Designing a minibinder against a bromo domain-containing protein

The target is a bromo domain-containing protein with this sequence: MATSRADITEVQLGRELLEALLSRANSHLTYLFMDEIDPEALGLRDYRKVVKEPMWLNKMIEKFSDGTYQNIREFVCDFRLMLLNCYRYNGVSSRIGRSAEKLELLFEQKLQLMSP

The starting minibinder has this sequence: DDDVEEKLEKLAREHPSDFLFVLYSLQKQRERNKGEDEEEVEEEIKEIIEAFISEFYDEDEYKEFADLFLKEVLKDLKGIIKKVKKLIQ

Structure prediction before any mutation:
């Protein structure tokens, strides 16, 4: 649970960052990461061996909504974990890896603008 | 037409996991956007399709294919998913 007014403000800023990323203008990137991957349905080999802690955008939305995040750093860690999972499984040079890099750039730019 | 079906079959054969992924993603996107502005939702679907198709086809080819694929998706996405799954087996 957040223990200060500064923490509450940080969590709200993180939520607003996520909401900005989820605008329809970014759907061409975010659609790849909205939902939990079902490796069996997609025929992905070794996904569960490579990705030990799956993460996706709708889960982060849920974690904001249910009060799980205590500060913005927890959200930032989850977002970076999601991208890292993608790079680990797919490679940075893959089709989806290139989309992850574009999303990472957008995320990091917005994060930088929020904080000194 | 025959050209669009040939391209769909090629995607299913050569990139089955990627193709299923985008199809399931579109299905979930449509479910989430039920009741919203149809024109905005359709444009969003078109942008996703164009982004996906552009990874596999040259600029001259992908725009026409993306338009035809969009029409098929709007018509019967579930049917496309079933067809692709059958081709992959």
């Amino acid at each position: 649970m957040a223990t200060s007014r500064a923490d509450i403000t940080e969590v709200q800023l993180g939520r607003e960052l996520l909401e900005a990323l989820l605008s329809r203008a970014n759907s061409h990137l975010t659609y790849l990461f909205m939902d939990e991957i079902d490796p069996e349905a997609l025929g992905l080999r070794d996904y569960r061996k490579v990705v030990k802690e799956p993460m996706w955008l709708n889960k982060m939305i849920e974690k904001f909504s249910d009060g799980t995040y205590q500060n913005i750093r927890e959200f930032v860690c989850d977002f970076r974990l999601m991208l890292l999972n993608c790079y680990r499984y797919n490679g940075v040079s893959s089709r989806i890896g290139r989309s992850a890099e574009k999303l990472e750039l957008l995320f990091e730019q917005k994060l930088q603008l929020m904080s000194p | 037409d025959d050209d669009v079906e040939e391209k769909l079959e090629k995607l299913a054969r050569e990139h089955p996991s990627d193709f299923l992924f985008v199809l399931y993603s579109l299905q979930k996107q449509r479910e989430r956007n039920k009741g919203e502005d149809e024109e905005e939702v359709e444009e969003e679907i078109k942008e996703i399709i164009e982004a996906f198709i552009s990874e596999f086809y040259d600029e001259d080819e992908y725009k026409e294919f993306a338009d035809l694929f969009l029409k098929e998706v709007l018509k019967d996405l579930k049917g496309i998913i079933k067809k692709v799954k059958k081709l992959i087996q």

None of these binders has been made or tested, so every structure and binding outcome is a computed prediction.

How does predicted affinity change with methionine in place of the binder's Ser17, leucine in place of Glu36 and aspartate in place of Glu44? It falls. Ser17's hydrogen bond to the backbone of target Leu42 disappears, as do the salt bridges from binder Glu36 and Glu40 to target Arg24. The shorter Asp44 still pairs with Arg24 but loses its packing and its hydrogen bond to target Ser27. These losses probably add up, and the starting design remains the reference, the best design so far, on which each variant is built.

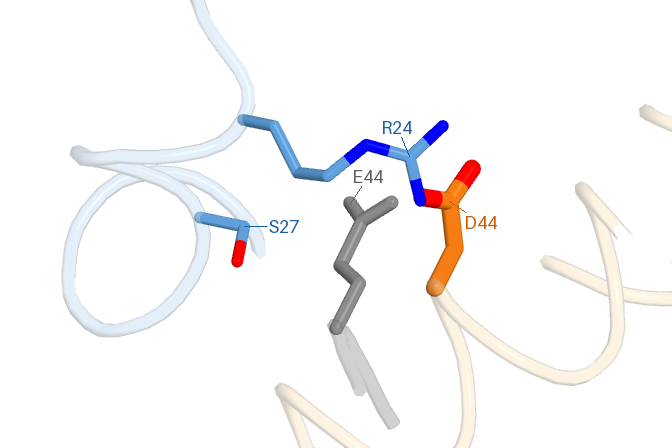
Aspartate in place of binder Glu44 beside target Arg24 and Ser27, with the old side chain gray, the new one orange and target residues blue. Each close-up shows one of several predicted models, with close polar atoms joined by dashes; the text follows the consensus of the predictions, so the two can differ.

Do lysine in place of Glu38, aspartate in place of Glu55 and phenylalanine in place of Ile81 make the binder less effective? No, it is predicted to bind more effectively. Asp55 moves the salt bridge from target Arg98 to Arg95, Phe81 grazes target Ala41, and Lys38 makes no lasting contact. Binder Leu20 now rests against target Leu42, and binder Tyr24 bonds to the backbone of target Glu36, gains that may outweigh salt bridges lost at target Arg24. All three edits pass into the new reference.

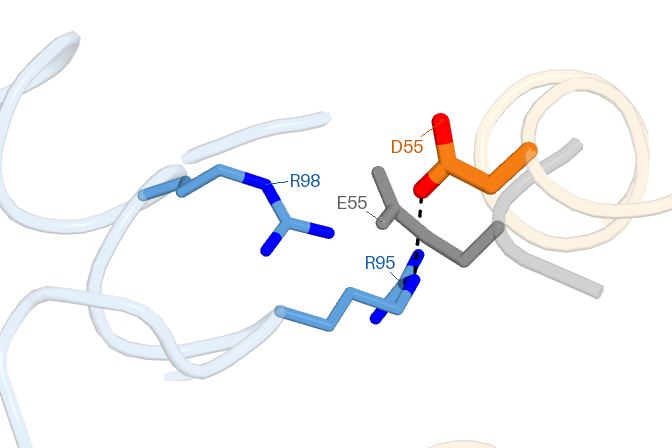
Aspartate in place of binder Glu55, with target Arg95 and Arg98.

What's the likely effect of histidine in place of the binder's Tyr24, glutamine in place of Ser25 and leucine in place of Phe56? Likely a large loss in predicted binding. Tyr24 lies against target Asp38, Ala41 and Leu42 while hydrogen bonding to the target backbone at Glu36 and Asp38. The shorter histidine keeps only Leu42. Gln25 and Leu56 preserve the packing at their positions, so suspicion falls mainly on the missing tyrosine.

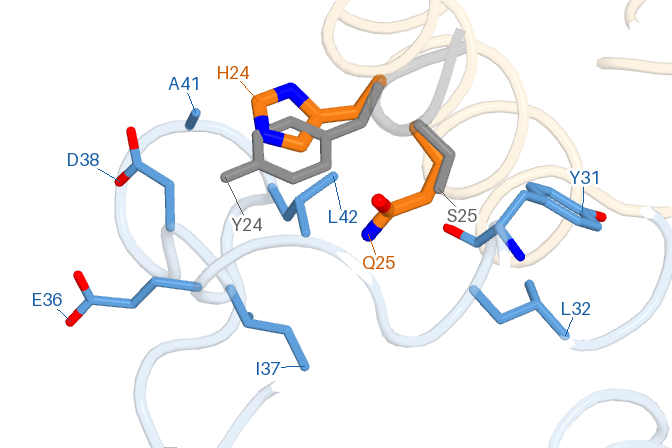
Histidine in place of binder Tyr24 and glutamine in place of Ser25, with target Tyr31, Glu36, Asp38 and Leu42.

Is it deleterious to put arginine in place of the binder's Glu40, leucine in place of Glu47 and glycine in place of Phe81? Yes, predicted binding suffers. Leucine cannot continue Glu47's salt bridge to target Arg24, and Arg40 brings a positive charge near that same arginine, probably replacing attraction with repulsion. Gly81 gives up a light touch on target Ala41, and binder Lys85 loses its backbone hydrogen bonds in that region.

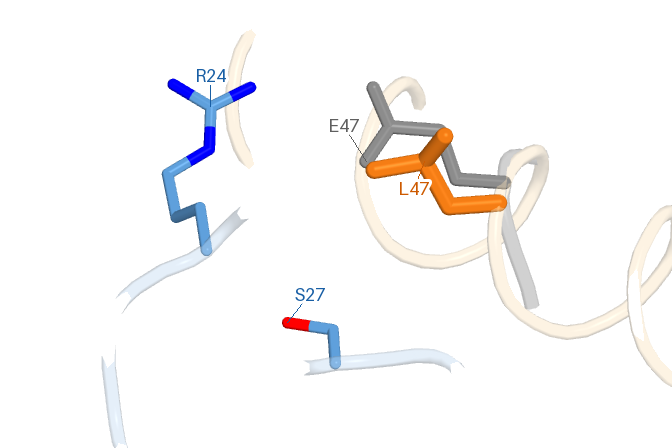
Leucine in place of binder Glu47, with target Arg24 and Ser27.

What consequence do asparagine in place of the binder's His15, glutamine in place of Ser17 and phenylalanine in place of Glu44 have? Modelled binding becomes stronger. Ser17 has no stable contact in the reference, whereas the longer glutamine hydrogen bonds to the backbone of target Leu42. Phe44 keeps the packing against target Ser27 and extends it to Arg24, as suits a flat ring beside an arginine. Asn15 stays off the interface, while binder Ser25 gains a bond to the backbone of target Tyr31. The edits share the credit, and this variant becomes the reference.

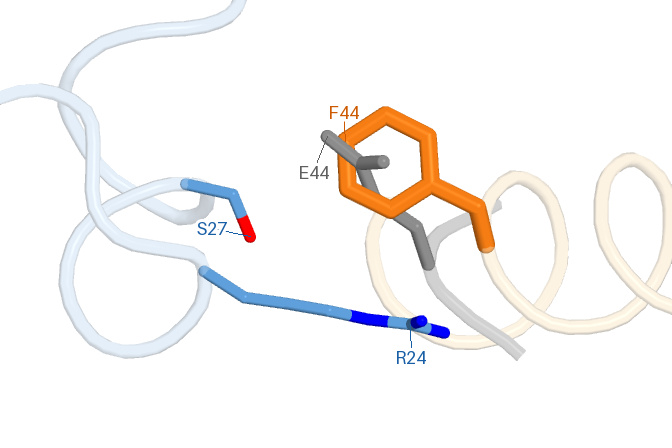
Phenylalanine in place of binder Glu44, with target Arg24 and Ser27.

How does a variant with leucine in place of Gln17, isoleucine in place of Phe52 and arginine in place of Lys85 stack up against the reference? Far behind it in predicted binding. Leu17 meets target Tyr89 but forfeits the hydrogen bond to target Leu42. Arg85 keeps lysine's backbone bond to target Ala41 but loses the one to target Glu40, and binder Asp18 loses its salt bridge to target Arg95. New contacts, including Ile52 against target Tyr31, apparently do not compensate.

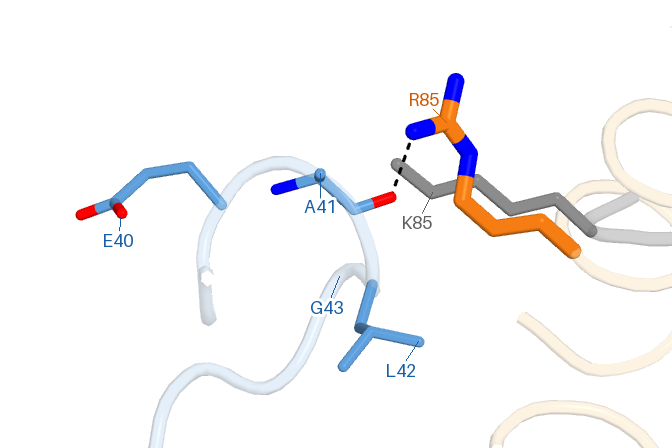
Arginine in place of binder Lys85, with target Glu40, Ala41, Leu42 and Gly43.

What happens to predicted affinity with tryptophan in place of the binder's Ser25, histidine in place of Arg32 and valine in place of Lys85? It falls sharply. In the reference, Ser25 sits against target Tyr31, Arg32 pairs with target Asp35, and Lys85 bonds to the target backbone. Tryptophan may be too bulky and the other replacements too short, but the variant cannot be placed reliably on the target, so this is conjecture.

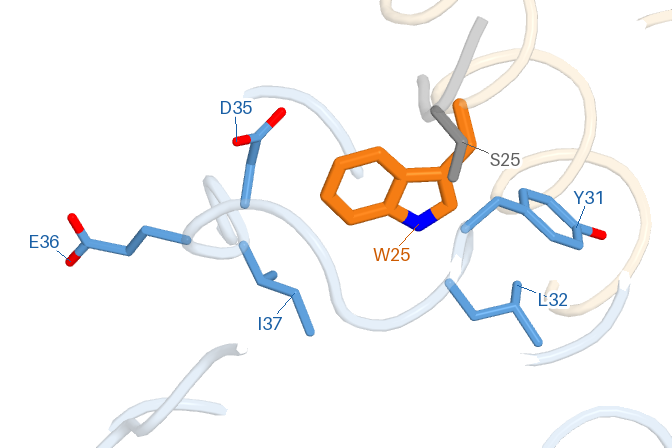
Tryptophan in place of binder Ser25, with target Tyr31, Leu32 and Asp35.

Do leucine in place of Ile48, methionine in place of Phe52 and histidine in place of Asp55 render the binder less effective? Yes, it is predicted to be much less effective. His55 trades the salt bridge with target Arg95 for a hydrogen bond to target Lys102, and binder Asp18 also loses its bridge to Arg95. Leu48 still lies against target Tyr31, and Met52 only skims it. Depriving Arg95 of its acidic partners is a plausible cause.

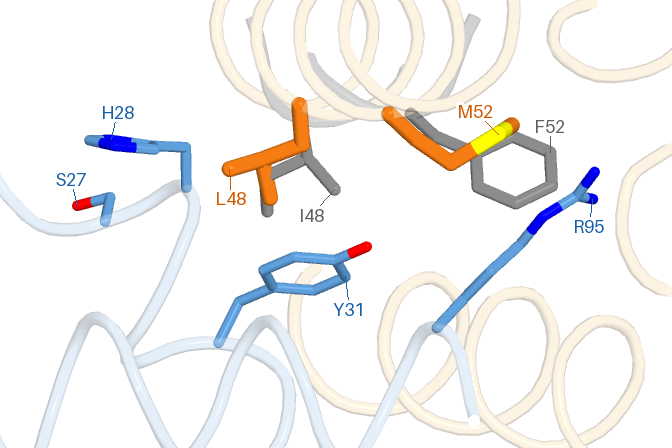
Leucine in place of binder Ile48 and methionine in place of Phe52, with target Ser27, His28, Tyr31 and Arg95.

What should we expect from tyrosine in place of the binder's Leu20, tyrosine in place of Lys28 and leucine in place of Phe44? A large loss in computed binding. The original side chains all supply packing: Leu20 against target Leu42, Lys28 against target Asp35, and Phe44 against target Arg24 and Ser27. The new shapes may fit poorly, but no trustworthy bound structure emerges to show which edit matters.

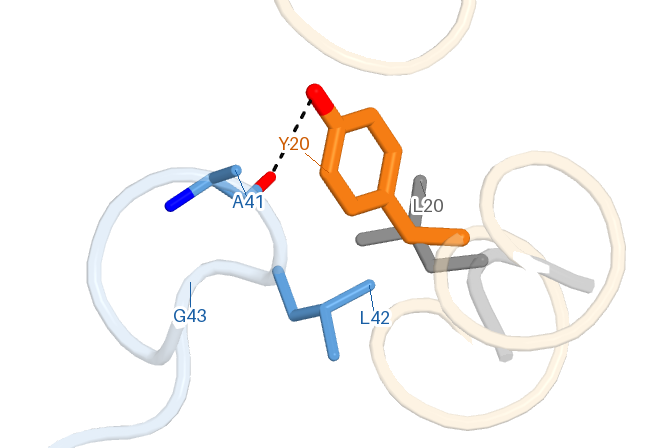
Tyrosine in place of binder Leu20, with target Ala41, Leu42 and Gly43.

Are serine in place of the binder's Asp3, tyrosine in place of Phe21 and valine in place of Phe65 deleterious? No, together they are predicted to be advantageous. Tyr21 keeps phenylalanine's seat among target Leu42, Leu44 and Ile96, and its hydroxyl adds a hydrogen bond to target Asn90. Satisfying a polar group within a greasy pocket is the likeliest explanation, since Ser3 and Val65 make no lasting target contact, though indirect effects remain possible. The reference now takes on all three edits.

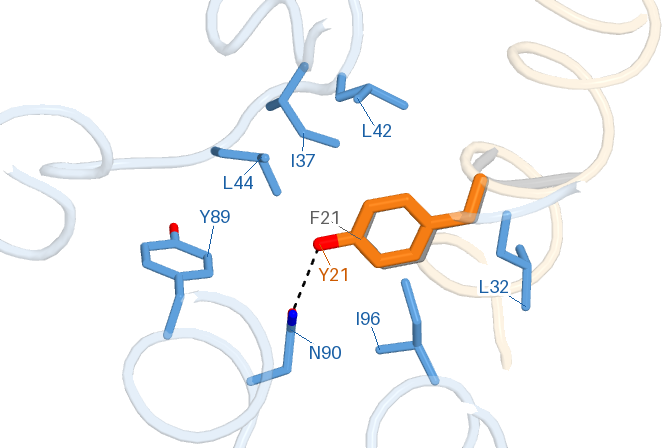
Tyrosine in place of binder Phe21, with target Leu42, Leu44, Asn90 and Ile96.

What follows for binding from arginine in place of the binder's Tyr21, alanine in place of Tyr24 and leucine in place of Ile48? Predicted binding becomes much weaker. Arg21 still reaches target Asn90 and Ile96 but lets go of target Leu42 and Leu44. Ala24 loses tyrosine's backbone hydrogen bonds and merely brushes Leu42. Leu48 adds contact with target His28, which seems a poor return for giving up both aromatic rings.

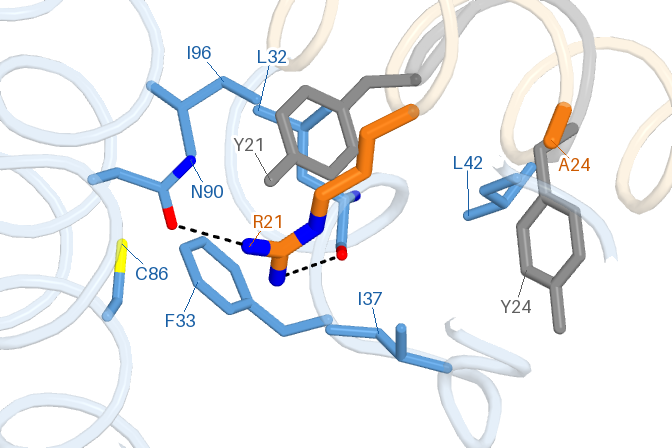
Arginine in place of binder Tyr21 and alanine in place of Tyr24, with target Leu32, Ile37, Leu42, Asn90 and Ile96.

Where does a variant with leucine in place of Tyr24, glutamine in place of Phe52 and tyrosine in place of Lys85 stand against the reference? Far behind in modelled binding. Leu24 retains contact with target Leu42, but its side chain cannot hydrogen bond, and Tyr85 loses lysine's bonds to the backbone of target Glu40 and Ala41. Gln52 gains a bond to target Tyr31, yet releasing the target backbone from Glu36 to Ala41 appears to cost much more.

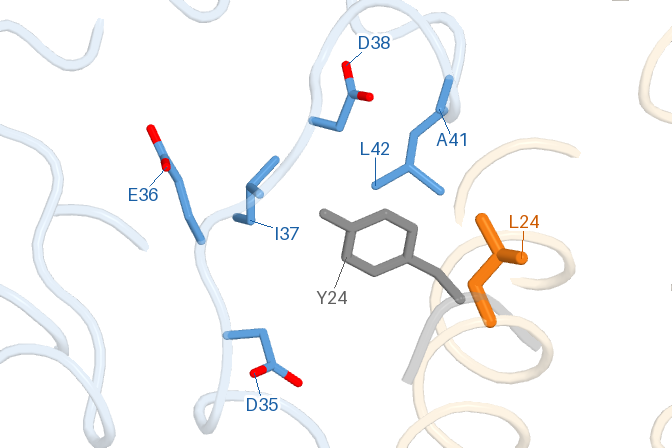
Leucine in place of binder Tyr24, with target Glu36, Asp38, Ala41 and Leu42.

How does predicted affinity respond to leucine in place of the binder's Arg32, valine in place of Glu40 and valine in place of Lys85? It drops steeply. Arg32's salt bridge to target Asp35 goes, along with Lys85's bonds to the target backbone. Binder Glu40 is only glancingly in touch with target Arg24 to begin with, so the loss more likely comes from swapping the long, positive side chains for shorter hydrocarbons.

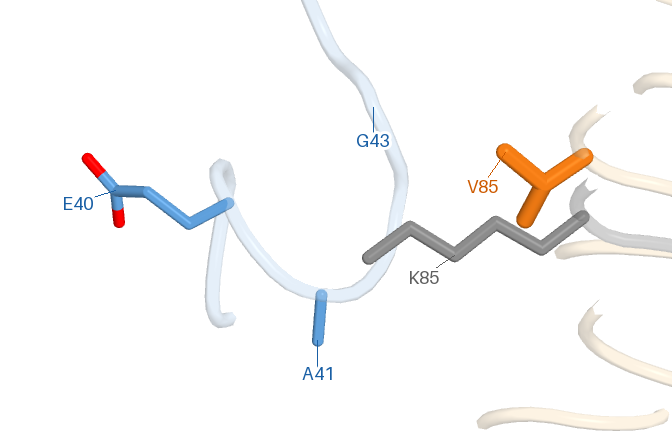
Valine in place of binder Lys85, with target Glu40, Ala41 and Gly43.

Is the binder less effective with alanine in place of Tyr24, leucine in place of Ile48 and valine in place of Leu68? Yes, far less, by prediction. Binder Tyr21 is intact this time, but Ala24 again gives up the backbone bonds to target Glu36 and Asp38 and nearly all the ring's packing. Leu48 keeps isoleucine's partners, and Val68 lies off the interface. This points to Tyr24, although binder Gln17 and Ser25 also lose their bonds to the target backbone, and the other edits may contribute.

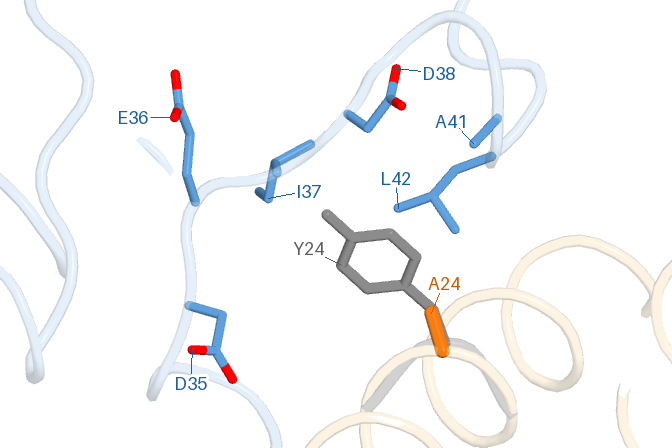
Alanine in place of binder Tyr24, with target Glu36, Asp38, Ala41 and Leu42.

What's the likely result of glutamine in place of the binder's Arg32, leucine in place of Phe52 and methionine in place of Phe56? Likely a large loss in predicted binding. Gln32 still hydrogen bonds to target Asp35, but without the pairing of charges, and Leu52 and Met56 both rest against target Arg95. These modest changes hardly explain so large a drop. Binder Gln17 and Tyr24 lose backbone bonds to target Leu42 and Asp38 respectively, which suggests a wider shift in fit.

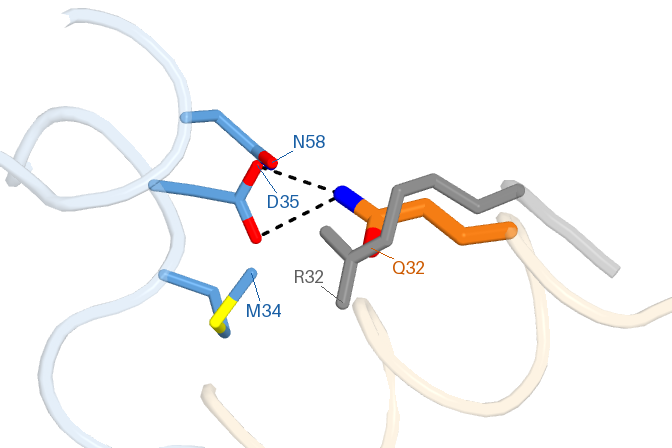
Glutamine in place of binder Arg32, with target Met34, Asp35 and Asn58.

Is glutamine in place of the binder's Arg32 deleterious alongside glutamine in place of Phe44 and tyrosine in place of Phe52? Yes, this combination is predicted to weaken binding. Gln32 now scarcely reaches target Asp35, and Gln44 loses the ring's packing against target Arg24 and Ser27. Tyr52 settles against target Arg95, apparently too little to offset those losses, and the reference stays.

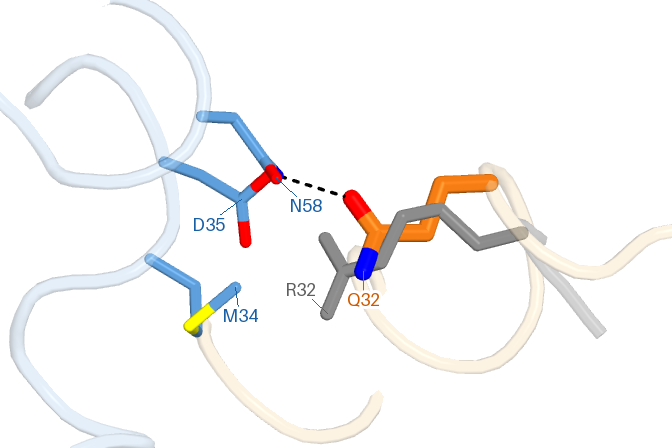
Glutamine in place of binder Arg32 in this variant, with target Met34, Asp35 and Asn58.

The best design overall is therefore the reference carrying Ser3, Asn15, Gln17, Tyr21, Lys38, Phe44, Asp55, Val65 and Phe81. It is predicted to bind far better than the starting design, and its interface is modelled with confidence.

Its sequence is: DDSVEEKLEKLARENPQDFLYVLYSLQKQRERNKGEDKEEVEEFIKEIIEAFISDFYDEDEYKEVADLFLKEVLKDLKGIFKKVKKLIQ

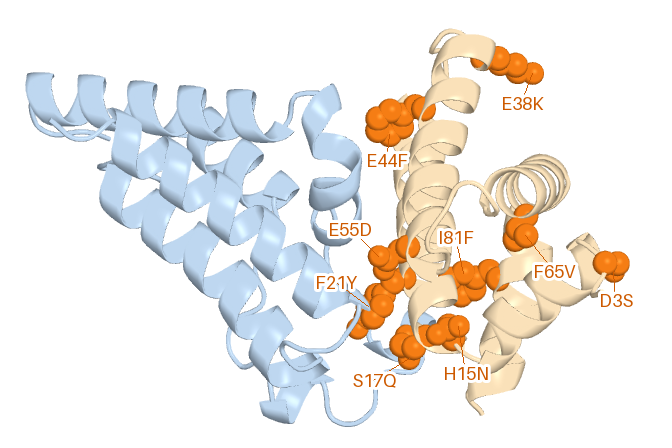
The whole final complex, with the target pale blue, the binder pale orange and side chains that differ from the start as orange spheres.

What, then, does this target want from a binder? Since the edits come in groups, each preference is an inference. On the binder's second helix, the predictions favor tyrosines that both pack and hydrogen bond: Tyr21 in the hydrophobic pocket by target Asn90, and Tyr24 along the target loop at Glu36 and Asp38. Around them, they favor Gln17 and Leu20 at target Leu42, Val22 and a small polar Ser25 at target Tyr31, and the long, positive Lys28 and Arg32 at target Asp35.

On the third helix, the predictions favor an aromatic Phe44 and an acidic Glu47 facing target Arg24, with a hydrophobic Ile48 against target Ser27 and Tyr31. Target Arg95 likewise suits acids and a ring, supplied by binder Asp55 and Phe56 together with Asp18 from the second helix. From the fifth helix, Phe81 rests on target Ala41 while Lys85 bonds to the nearby backbone.

The predictions disfavor variants that shrink binder Tyr24, enlarge Ser25, neutralize Arg32 or replace Lys85, and those that put positive charge beside target Arg24 or strip the acids from target Arg95. They favor new contacts that leave the aromatic packing and the main backbone hydrogen bonds in place.